Stepwise substitution of a nanobody against a bacterial polyketide cyclase

The target was a bacterial polyketide cyclase with this sequence: MNAISWPKKWIPGETDNFVSNEVIVKGLDFNKVVQHLRDASHWEKYYKNSGNVRVYNQDDTILKDKTRFRFETFGFLVEAQVEEFELKDTILRLAWRGWNEAKGDEYLEAYHAWIVEKLDNDRVRILTQESQSGVPAKALAKSVPNAMLNGHQAWLDGLVAYSR

The starting nanobody, numbered sequentially like the target, was: QVQLVESGGGMVQPGGSLRLSCAASGFTISLYAMSWVRRAPGKGPEWVSTIRPAEGKTYYADSVKGRFTISRDNAKNTLYLQMNSLKPEDTALYYCARTLTWDSDDLIIAHWGQGTQVTVSS

Co-folded model of the target and the binder:
Amino acid sequence: MNAISWPKKWIPGETDNFVSNEVIVKGLDFNKVVQHLRDASHWEKYYKNSGNVRVYNQDDTILKDKTRFRFETFGFLVEAQVEEFELKDTILRLAWRGWNEAKGDEYLEAYHAWIVEKLDNDRVRILTQESQSGVPAKALAKSVPNAMLNGHQAWLDGLVAYSR
Amino acid sequence: QVQLVESGGGMVQPGGSLRLSCAASGFTISLYAMSWVRRAPGKGPEWVSTIRPAEGKTYYADSVKGRFTISRDNAKNTLYLQMNSLKPEDTALYYCARTLTWDSDDLIIAHWGQGTQVTVSS
Repeated sequence: MNAISWPKKWIPGETDNFVSNEVIVKGLDFNKVVQHLRDASHWEKYYKNSGNVRVYNQDDTILKDKTRFRFETFGFLVEAQVEEFELKDTILRLAWRGWNEAKGDEYLEAYHAWIVEKLDNDRVRILTQESQSGVPAKALAKSVPNAMLNGHQAWLDGLVAYSR
Repeated sequence: QVQLVESGGGMVQPGGSLRLSCAASGFTISLYAMSWVRRAPGKGPEWVSTIRPAEGKTYYADSVKGRFTISRDNAKNTLYLQMNSLKPEDTALYYCARTLTWDSDDLIIAHWGQGTQVTVSS
């Protein structure tokens, strides 16, 4: 199975918060999953802890390399830029850097990475991992440690259901 | 240190109005989703309203739509709830909250205030 490639700044265990979620589903259509993940305007149809998506400087809302966008999640307004994008017949790698427009102890930044991968025996793997830094990331990890983990599981479950 | 201090509660007749305030300190209110949550006697927390960060899209529980208005003053770092056409069933302890979600099904509260009592009775 393929692993997420982490930029040095974002290596899990060296940042202030990290979550990892994974699902493997038999009989799921790889191309539908890729389509529904890449179209950020559709996220709120299947992941209710998302919304107010805006994609900058593009005619469509389909994420690709260096796409600048923003969305709301976990009570934050997140500015984002796609930093990794690779789509082949059997694998999507998609990652974005996220940050809020804040200063000092209110600044939060993150790297959120995905793998969607065809496996043998008619299976599709979906992996999502997020690494975060900043005082708000430390506070989230201490005060509500499972909020992001449970939220990203709902994202995966919604994406799967929406892609059936 | 995050602090949320609610005020503006009191006794009011049915059909009356109140404006609740929540003074926030230790964080910039416009960077976060902010909510009003109420707890009626003998009941658990009930989500009332949320305002999203920055652009400030607003959401309301069905039971308060058209009667309540959430707003904020970013310069004063203060959240408000304007409550009109109050009913006896609106009687509750009202909390200001910084929340991670914005609907009633999965309300996750990061921080609460102490609450302000609203009583609607003849």

All structures and outcomes below were computed, and none was checked by experiment.

In step 1, the binder substitution A54S, in CDR2, was predicted to be neutral. Alanine had only grazed target L77, and serine did the same. The added hydroxyl found no evident partner, and the starting design remained the parent sequence, the best design so far and the basis for the next step.

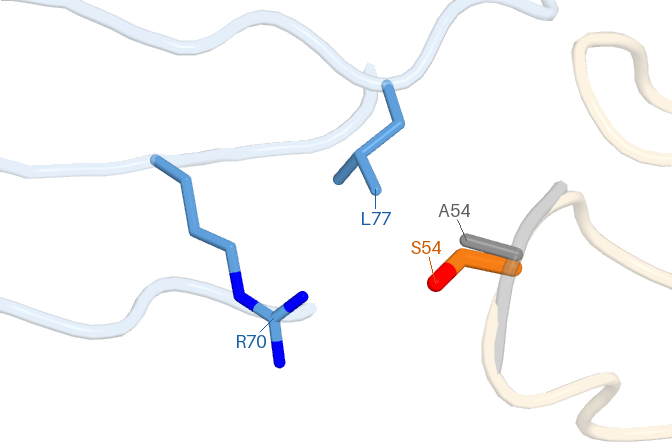
Binder A54S is shown near target R70 and L77, with the old side chain in gray, the new one in orange and target residues in blue. Dashes in these pictures mark polar contacts in a single prediction; the text goes by what most predictions agree on, which may be fewer bonds.

Step 2 combined CDR2 and CDR3 substitutions in E55N/T101G, which the calculation neither favored nor disfavored. Binder E55 had made a hydrogen bond to target N52 and a salt bridge to R70, whereas the uncharged asparagine only brushed target N52 and E72. Glycine gave up the faint contact of T101 with target N49. Elsewhere, binder L31 gained a backbone hydrogen bond with target L77 and binder R98 a salt bridge with target E106, while binder T28 lost its hydrogen bonds to that glutamate and binder L100 its packing on target L140. Gains and losses may have balanced, and neither substitution was kept.

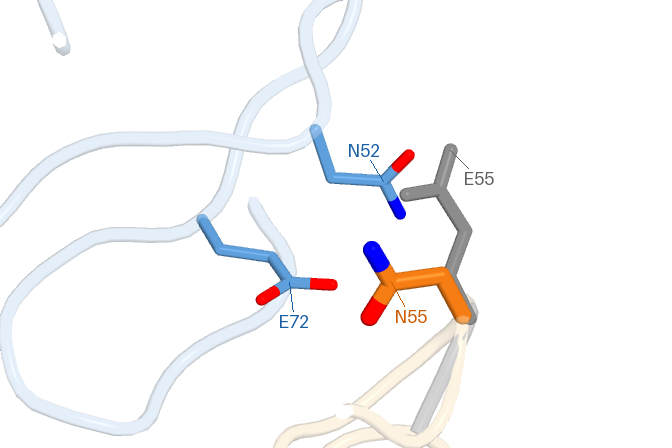
Binder E55N is shown with target N52 and E72, with the old binder superimposed on the new pose.

L100K, in CDR3, was predicted to be damaging in step 3. The leucine had rested against target F74, L140 and V144, with its backbone hydrogen-bonded to that of target G75. The lysine variant could not be placed reliably on the target, so its contacts were unknown. A charged group was probably ill suited to this nonpolar patch, and leucine stayed.

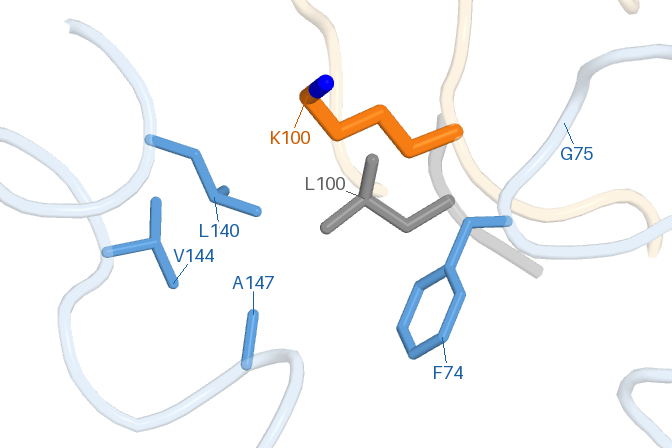
Binder L100K is shown with target F74, G75, L140, V144 and A147.

Step 4 introduced D103E in CDR3, which was predicted to be tolerated without benefit. The aspartate had formed a salt bridge with target K48. Glutamate, with the same charge but an extra methylene, made only marginal contact with that lysine, while binder W102 gained packing on target T73. Conserving the charge had not conserved the interaction. The parent sequence was unchanged.

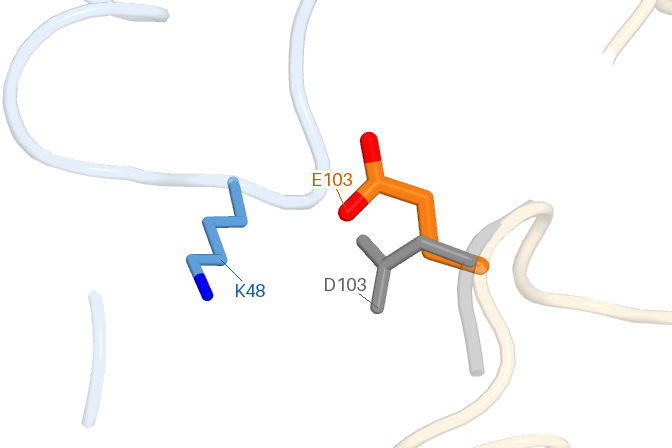
Binder D103E is shown beside target K48.

In step 5, T58P/I109V was favored by the calculation. Neither threonine nor proline at position 58 in CDR2 made a persistent target contact, and valine at 109 in CDR3 skimmed target V144 just as isoleucine had. Binder W102 gained packing on target T73, and binder D103 lost its salt bridge to target K48. These contacts did not explain the improvement. Proline restricts the backbone, so an effect on loop shape was possible, but neither substitution could be credited alone. Both entered the parent sequence.

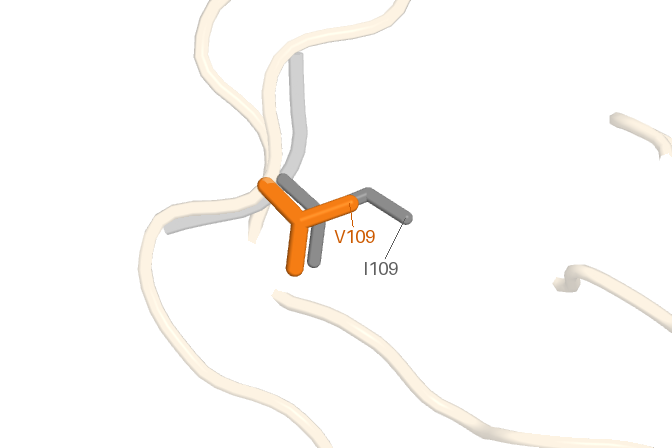
Binder I109V is shown with no target residue near enough to be drawn.

Step 6 made A110M in CDR3, and the calculation strongly favored it. Alanine had made no lasting contact with the target, whereas methionine lay against target A139, S143 and V144. Binder I108 also gained packing on target A147, and binder D103 recovered its salt bridge with target K48, although binder W102 no longer packed against target S50 and T73. The long, flexible side chain probably helped by covering a largely nonpolar surface that a methyl group could not reach. A110M was carried forward.

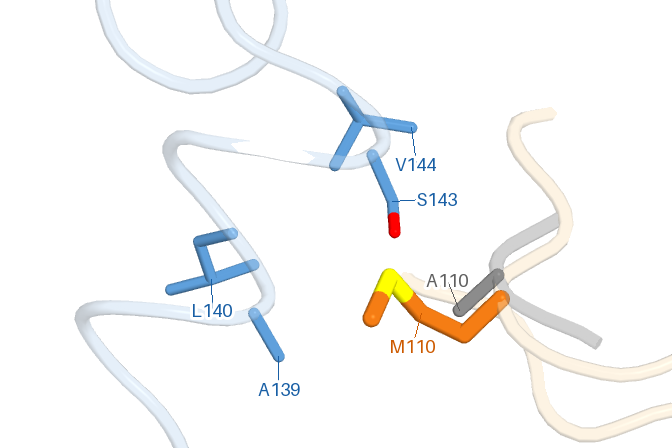
Binder A110M is shown with target A139, L140, S143 and V144.

D103P, in step 7, was predicted to be severely damaging. Aspartate had both packed against target K48 and paired with its charge, while proline made no stable target contact. Binder A54 gained packing on target L77 and binder E55 a hydrogen bond to target N52, but these did not compensate. In this particular parent sequence, the loop may have depended on the lysine contact or on a backbone shape that proline disturbed. The substitution was discarded.

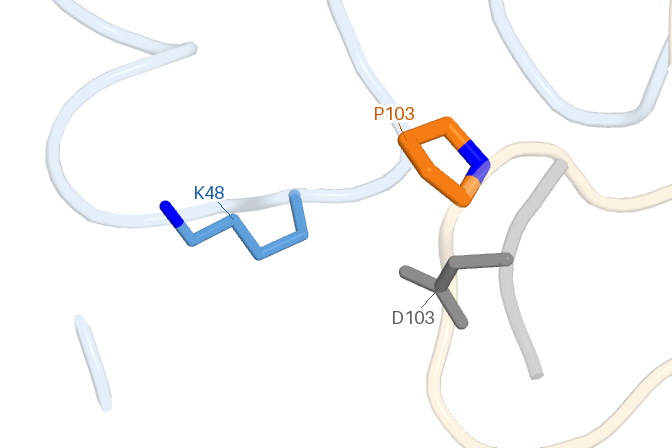
Binder D103P is shown beside target K48.

Step 8 brought R52F into CDR2 and was predicted to be advantageous. Arginine had packed against target E72 and formed a salt bridge with it, and phenylalanine kept only the packing. Nearby, binder A54 gained a hydrogen bond from its backbone to target E72 and packing on target L77, while binder P53 lost its packing on target F76. The aromatic ring may have let the loop settle so that its backbone supplied the glutamate with a replacement polar partner. R52F joined the parent sequence.

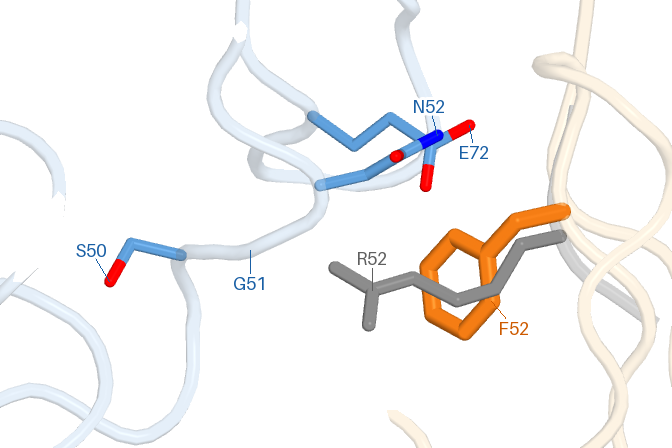
Binder R52F is shown with target S50, G51, N52 and E72.

In step 9, D103Y made no appreciable difference to the prediction. Tyrosine preserved the packing on target K48 and replaced the salt bridge with a hydrogen bond to the backbone of that lysine. A negative charge therefore seemed dispensable here, but the exchange offered no advantage and aspartate was retained.

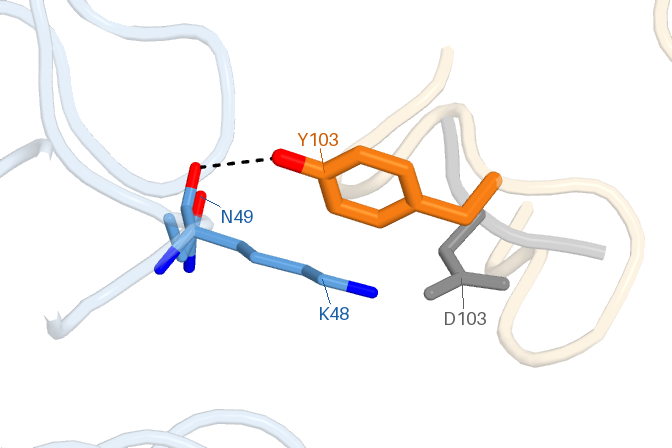
Binder D103Y is shown with target K48 and N49.

The paired substitutions E55D/D106E were predicted to be tolerated in step 10, with no gain. Binder E55, which by now formed a salt bridge with target R54, lost it on shortening to aspartate and only brushed target N52. Binder position 106 in CDR3 had no regular target contact with either acid. The salt bridge apparently contributed little, as is common for ion pairs exposed to water. Neither substitution was adopted.

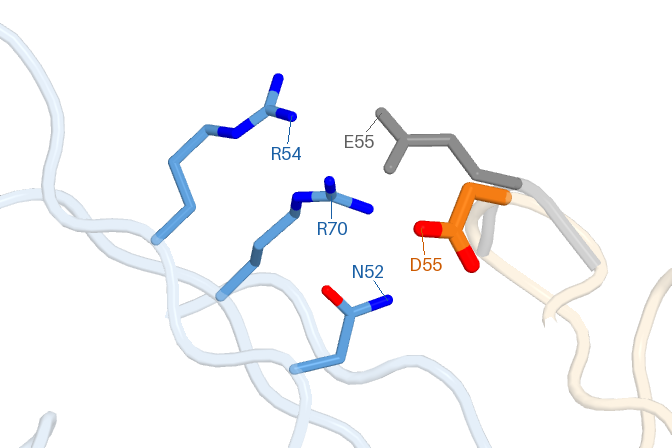
Binder E55D is shown with target N52, R54 and R70.

Step 11 tested L100F, which was strongly disfavored by the calculation. Like leucine, phenylalanine packed against target F74 and L140, and it also reached target A147. The contacts alone thus gave no reason for the decline. One possibility was that the broad, rigid ring fitted the patch less well than the branched leucine despite touching more of it. The parent sequence kept L100.

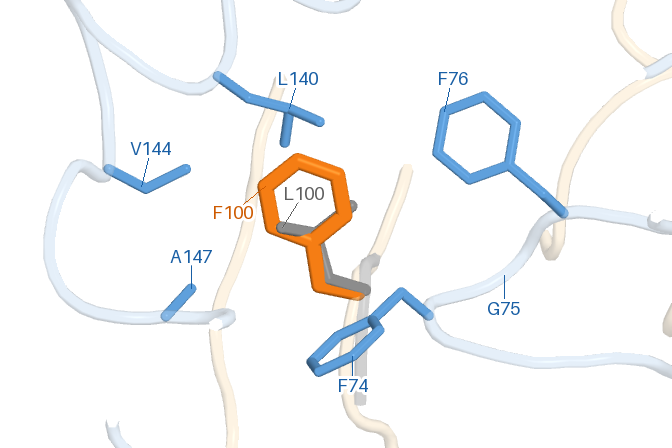
Binder L100F is shown with target F74, G75, F76, L140, V144 and A147.

In step 12, E55N was made on its own and was predicted to be neutral. The salt bridge with target R54 disappeared, and asparagine established no lasting contact in its place. This supported the inference that the acid at binder position 55 added little to the interface. With nothing gained, glutamate remained.

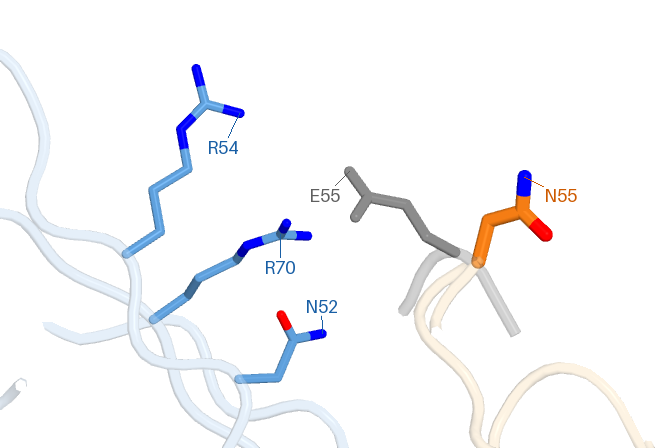
Binder E55N is shown with target N52, R54 and R70.

L100M was disfavored by the calculation in step 13. Methionine retained the contacts with target F74 and L140 and extended to target A147, but binder I108 lost its packing on target V144. Hydrophobic character alone was apparently insufficient, and the longer, unbranched chain may have disturbed the way neighboring CDR3 residues shared this surface. The substitution was not kept.

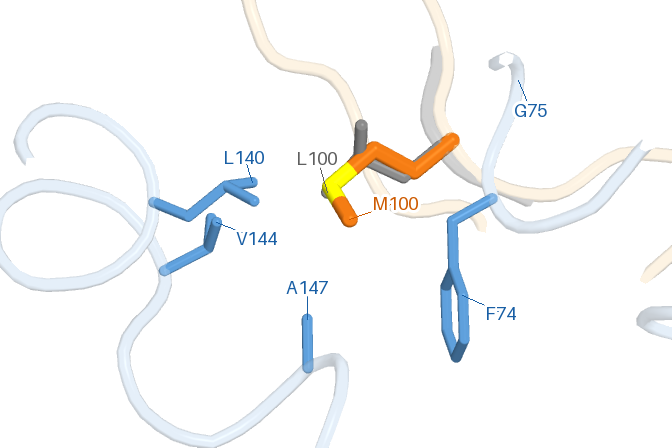
Binder L100M is shown with target F74, G75, L140, V144 and A147.

Step 14 repeated D103P on the current parent sequence, where it was predicted to be tolerated, though no better than aspartate. As in step 7, the packing and salt bridge with target K48 were lost and proline supplied nothing in return, so the local contacts did not account for the different outcomes. The two parent sequences differed only by R52F. The altered CDR2 may have made the design less reliant on position 103, although variability in the prediction could not be excluded. D103 stayed.

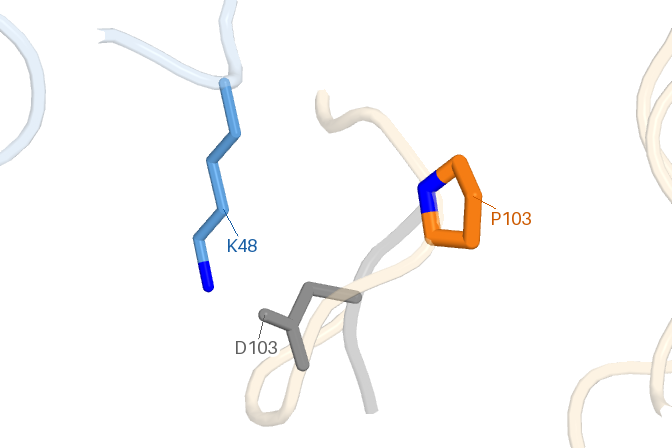
Binder D103P is shown with target K48.

In step 15, A33T/M110L was predicted to be highly damaging. Threonine at 33 in CDR1 preserved both the packing and the backbone hydrogen bond that alanine had made with target G75. Leucine at 110 lost the packing of methionine on target A139 and made only glancing contact with target S143 and V144. Its shorter reach was a plausible cause, consistent with step 6, but a branched threonine close to the target backbone could also have contributed. The effects could not be separated, and both substitutions were dropped.

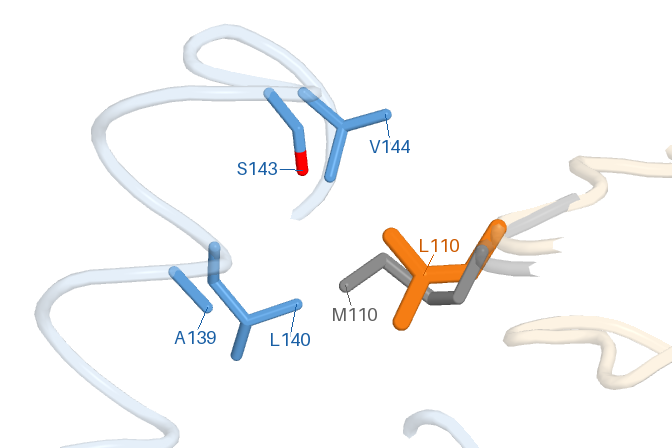
Binder M110L is shown with target A139, L140, S143 and V144.

Step 16 introduced L100V, and the calculation disfavored it. Valine still lay against target F74 and L140, and it made a backbone hydrogen bond with target G75 that the parent sequence now lacked, so the contacts left the outcome unexplained. Since lysine, phenylalanine, methionine and valine had all fared worse, the site appeared to select for the size and branching of leucine as well as its nonpolar character. Leucine was retained.

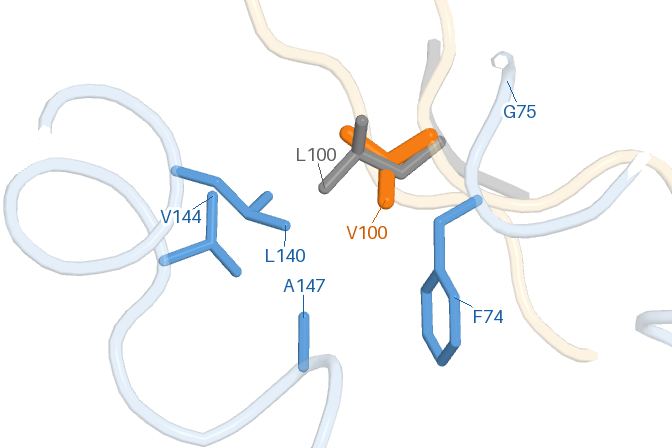
Binder L100V is shown with target F74, G75, L140, V144 and A147.

T28R, in CDR1, was predicted to be damaging in step 17. Threonine had hydrogen-bonded to target E106 through both its backbone and its side chain. Arginine replaced these bonds with a salt bridge, and binder Y32 lost its own hydrogen bond to the same glutamate, while binder Y59 gained one to target N52. A flexible ion pair seemed a poor exchange for a compact network of hydrogen bonds. The parent sequence kept T28.

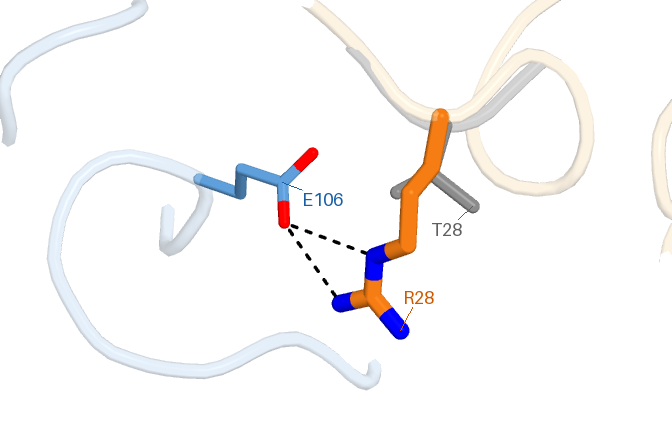
Binder T28R is shown beside target E106.

In step 18, Y32R/D103I was disfavored by the calculation. The CDR1 tyrosine had packed against target F76 and E106 and hydrogen-bonded to the latter. Arginine stayed against F76 but left E106, bonding instead to the backbone of target F74 and G75. Isoleucine at 103 kept the packing on target K48 without the salt bridge. Because this parent sequence had tolerated tyrosine and proline at 103, Y32R was the likelier cause, though it was not tested alone. Neither substitution was carried forward.

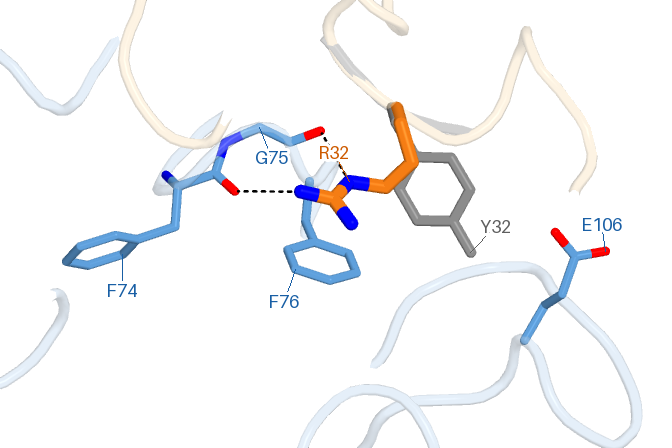
Binder Y32R is shown with target F74, G75, F76 and E106.

The best design overall was the parent sequence established in step 8, R52F/T58P/I109V/A110M. The calculation strongly favored it over the starting nanobody and modelled its interface with confidence. Its sequence was: QVQLVESGGGMVQPGGSLRLSCAASGFTISLYAMSWVRRAPGKGPEWVSTIFPAEGKPYYADSVKGRFTISRDNAKNTLYLQMNSLKPEDTALYYCARTLTWDSDDLIVMHWGQGTQVTVSS

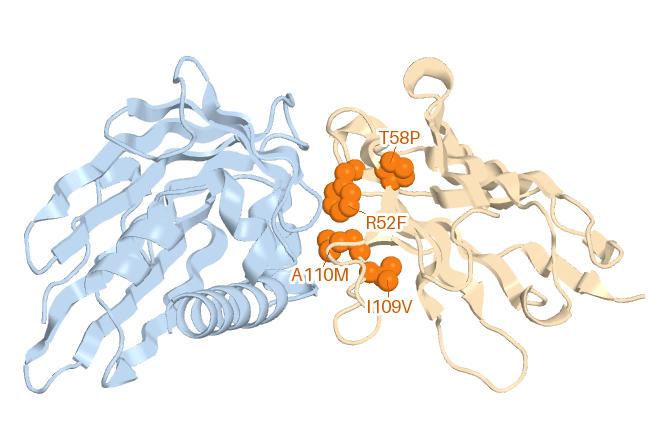
The whole final complex is shown with the target in pale blue, the binder in pale orange and the side chains that differ from the start as orange spheres.

Taken together, the predictions favored a binder whose CDR3 covered the nonpolar surface of the target with side chains of particular shapes. These were leucine at 100 against target F74 and L140, and a long methionine at 110 reaching target A139, accompanied by binder I108 against target V144 and A147. In CDR1 they favored the hydroxyl-bearing T28 and Y32 around target E106, with the tyrosine also against target F76 and a small A33 bonded to the backbone of target G75. In CDR2 they preferred phenylalanine to arginine at 52, with the backbone of binder A54 bonding to target E72. Binder P58 and V109 were favored as a pair, for no clear structural reason.

Salt bridges appeared less important. Binder position 55 accepted aspartate or asparagine, and position 103 accepted several side chains, although proline there was tolerated only with F52 present. The predictions argued against placing a charged, aromatic, longer or shorter residue at binder position 100, against arginine at 28, and against the combinations A33T/M110L and Y32R/D103I.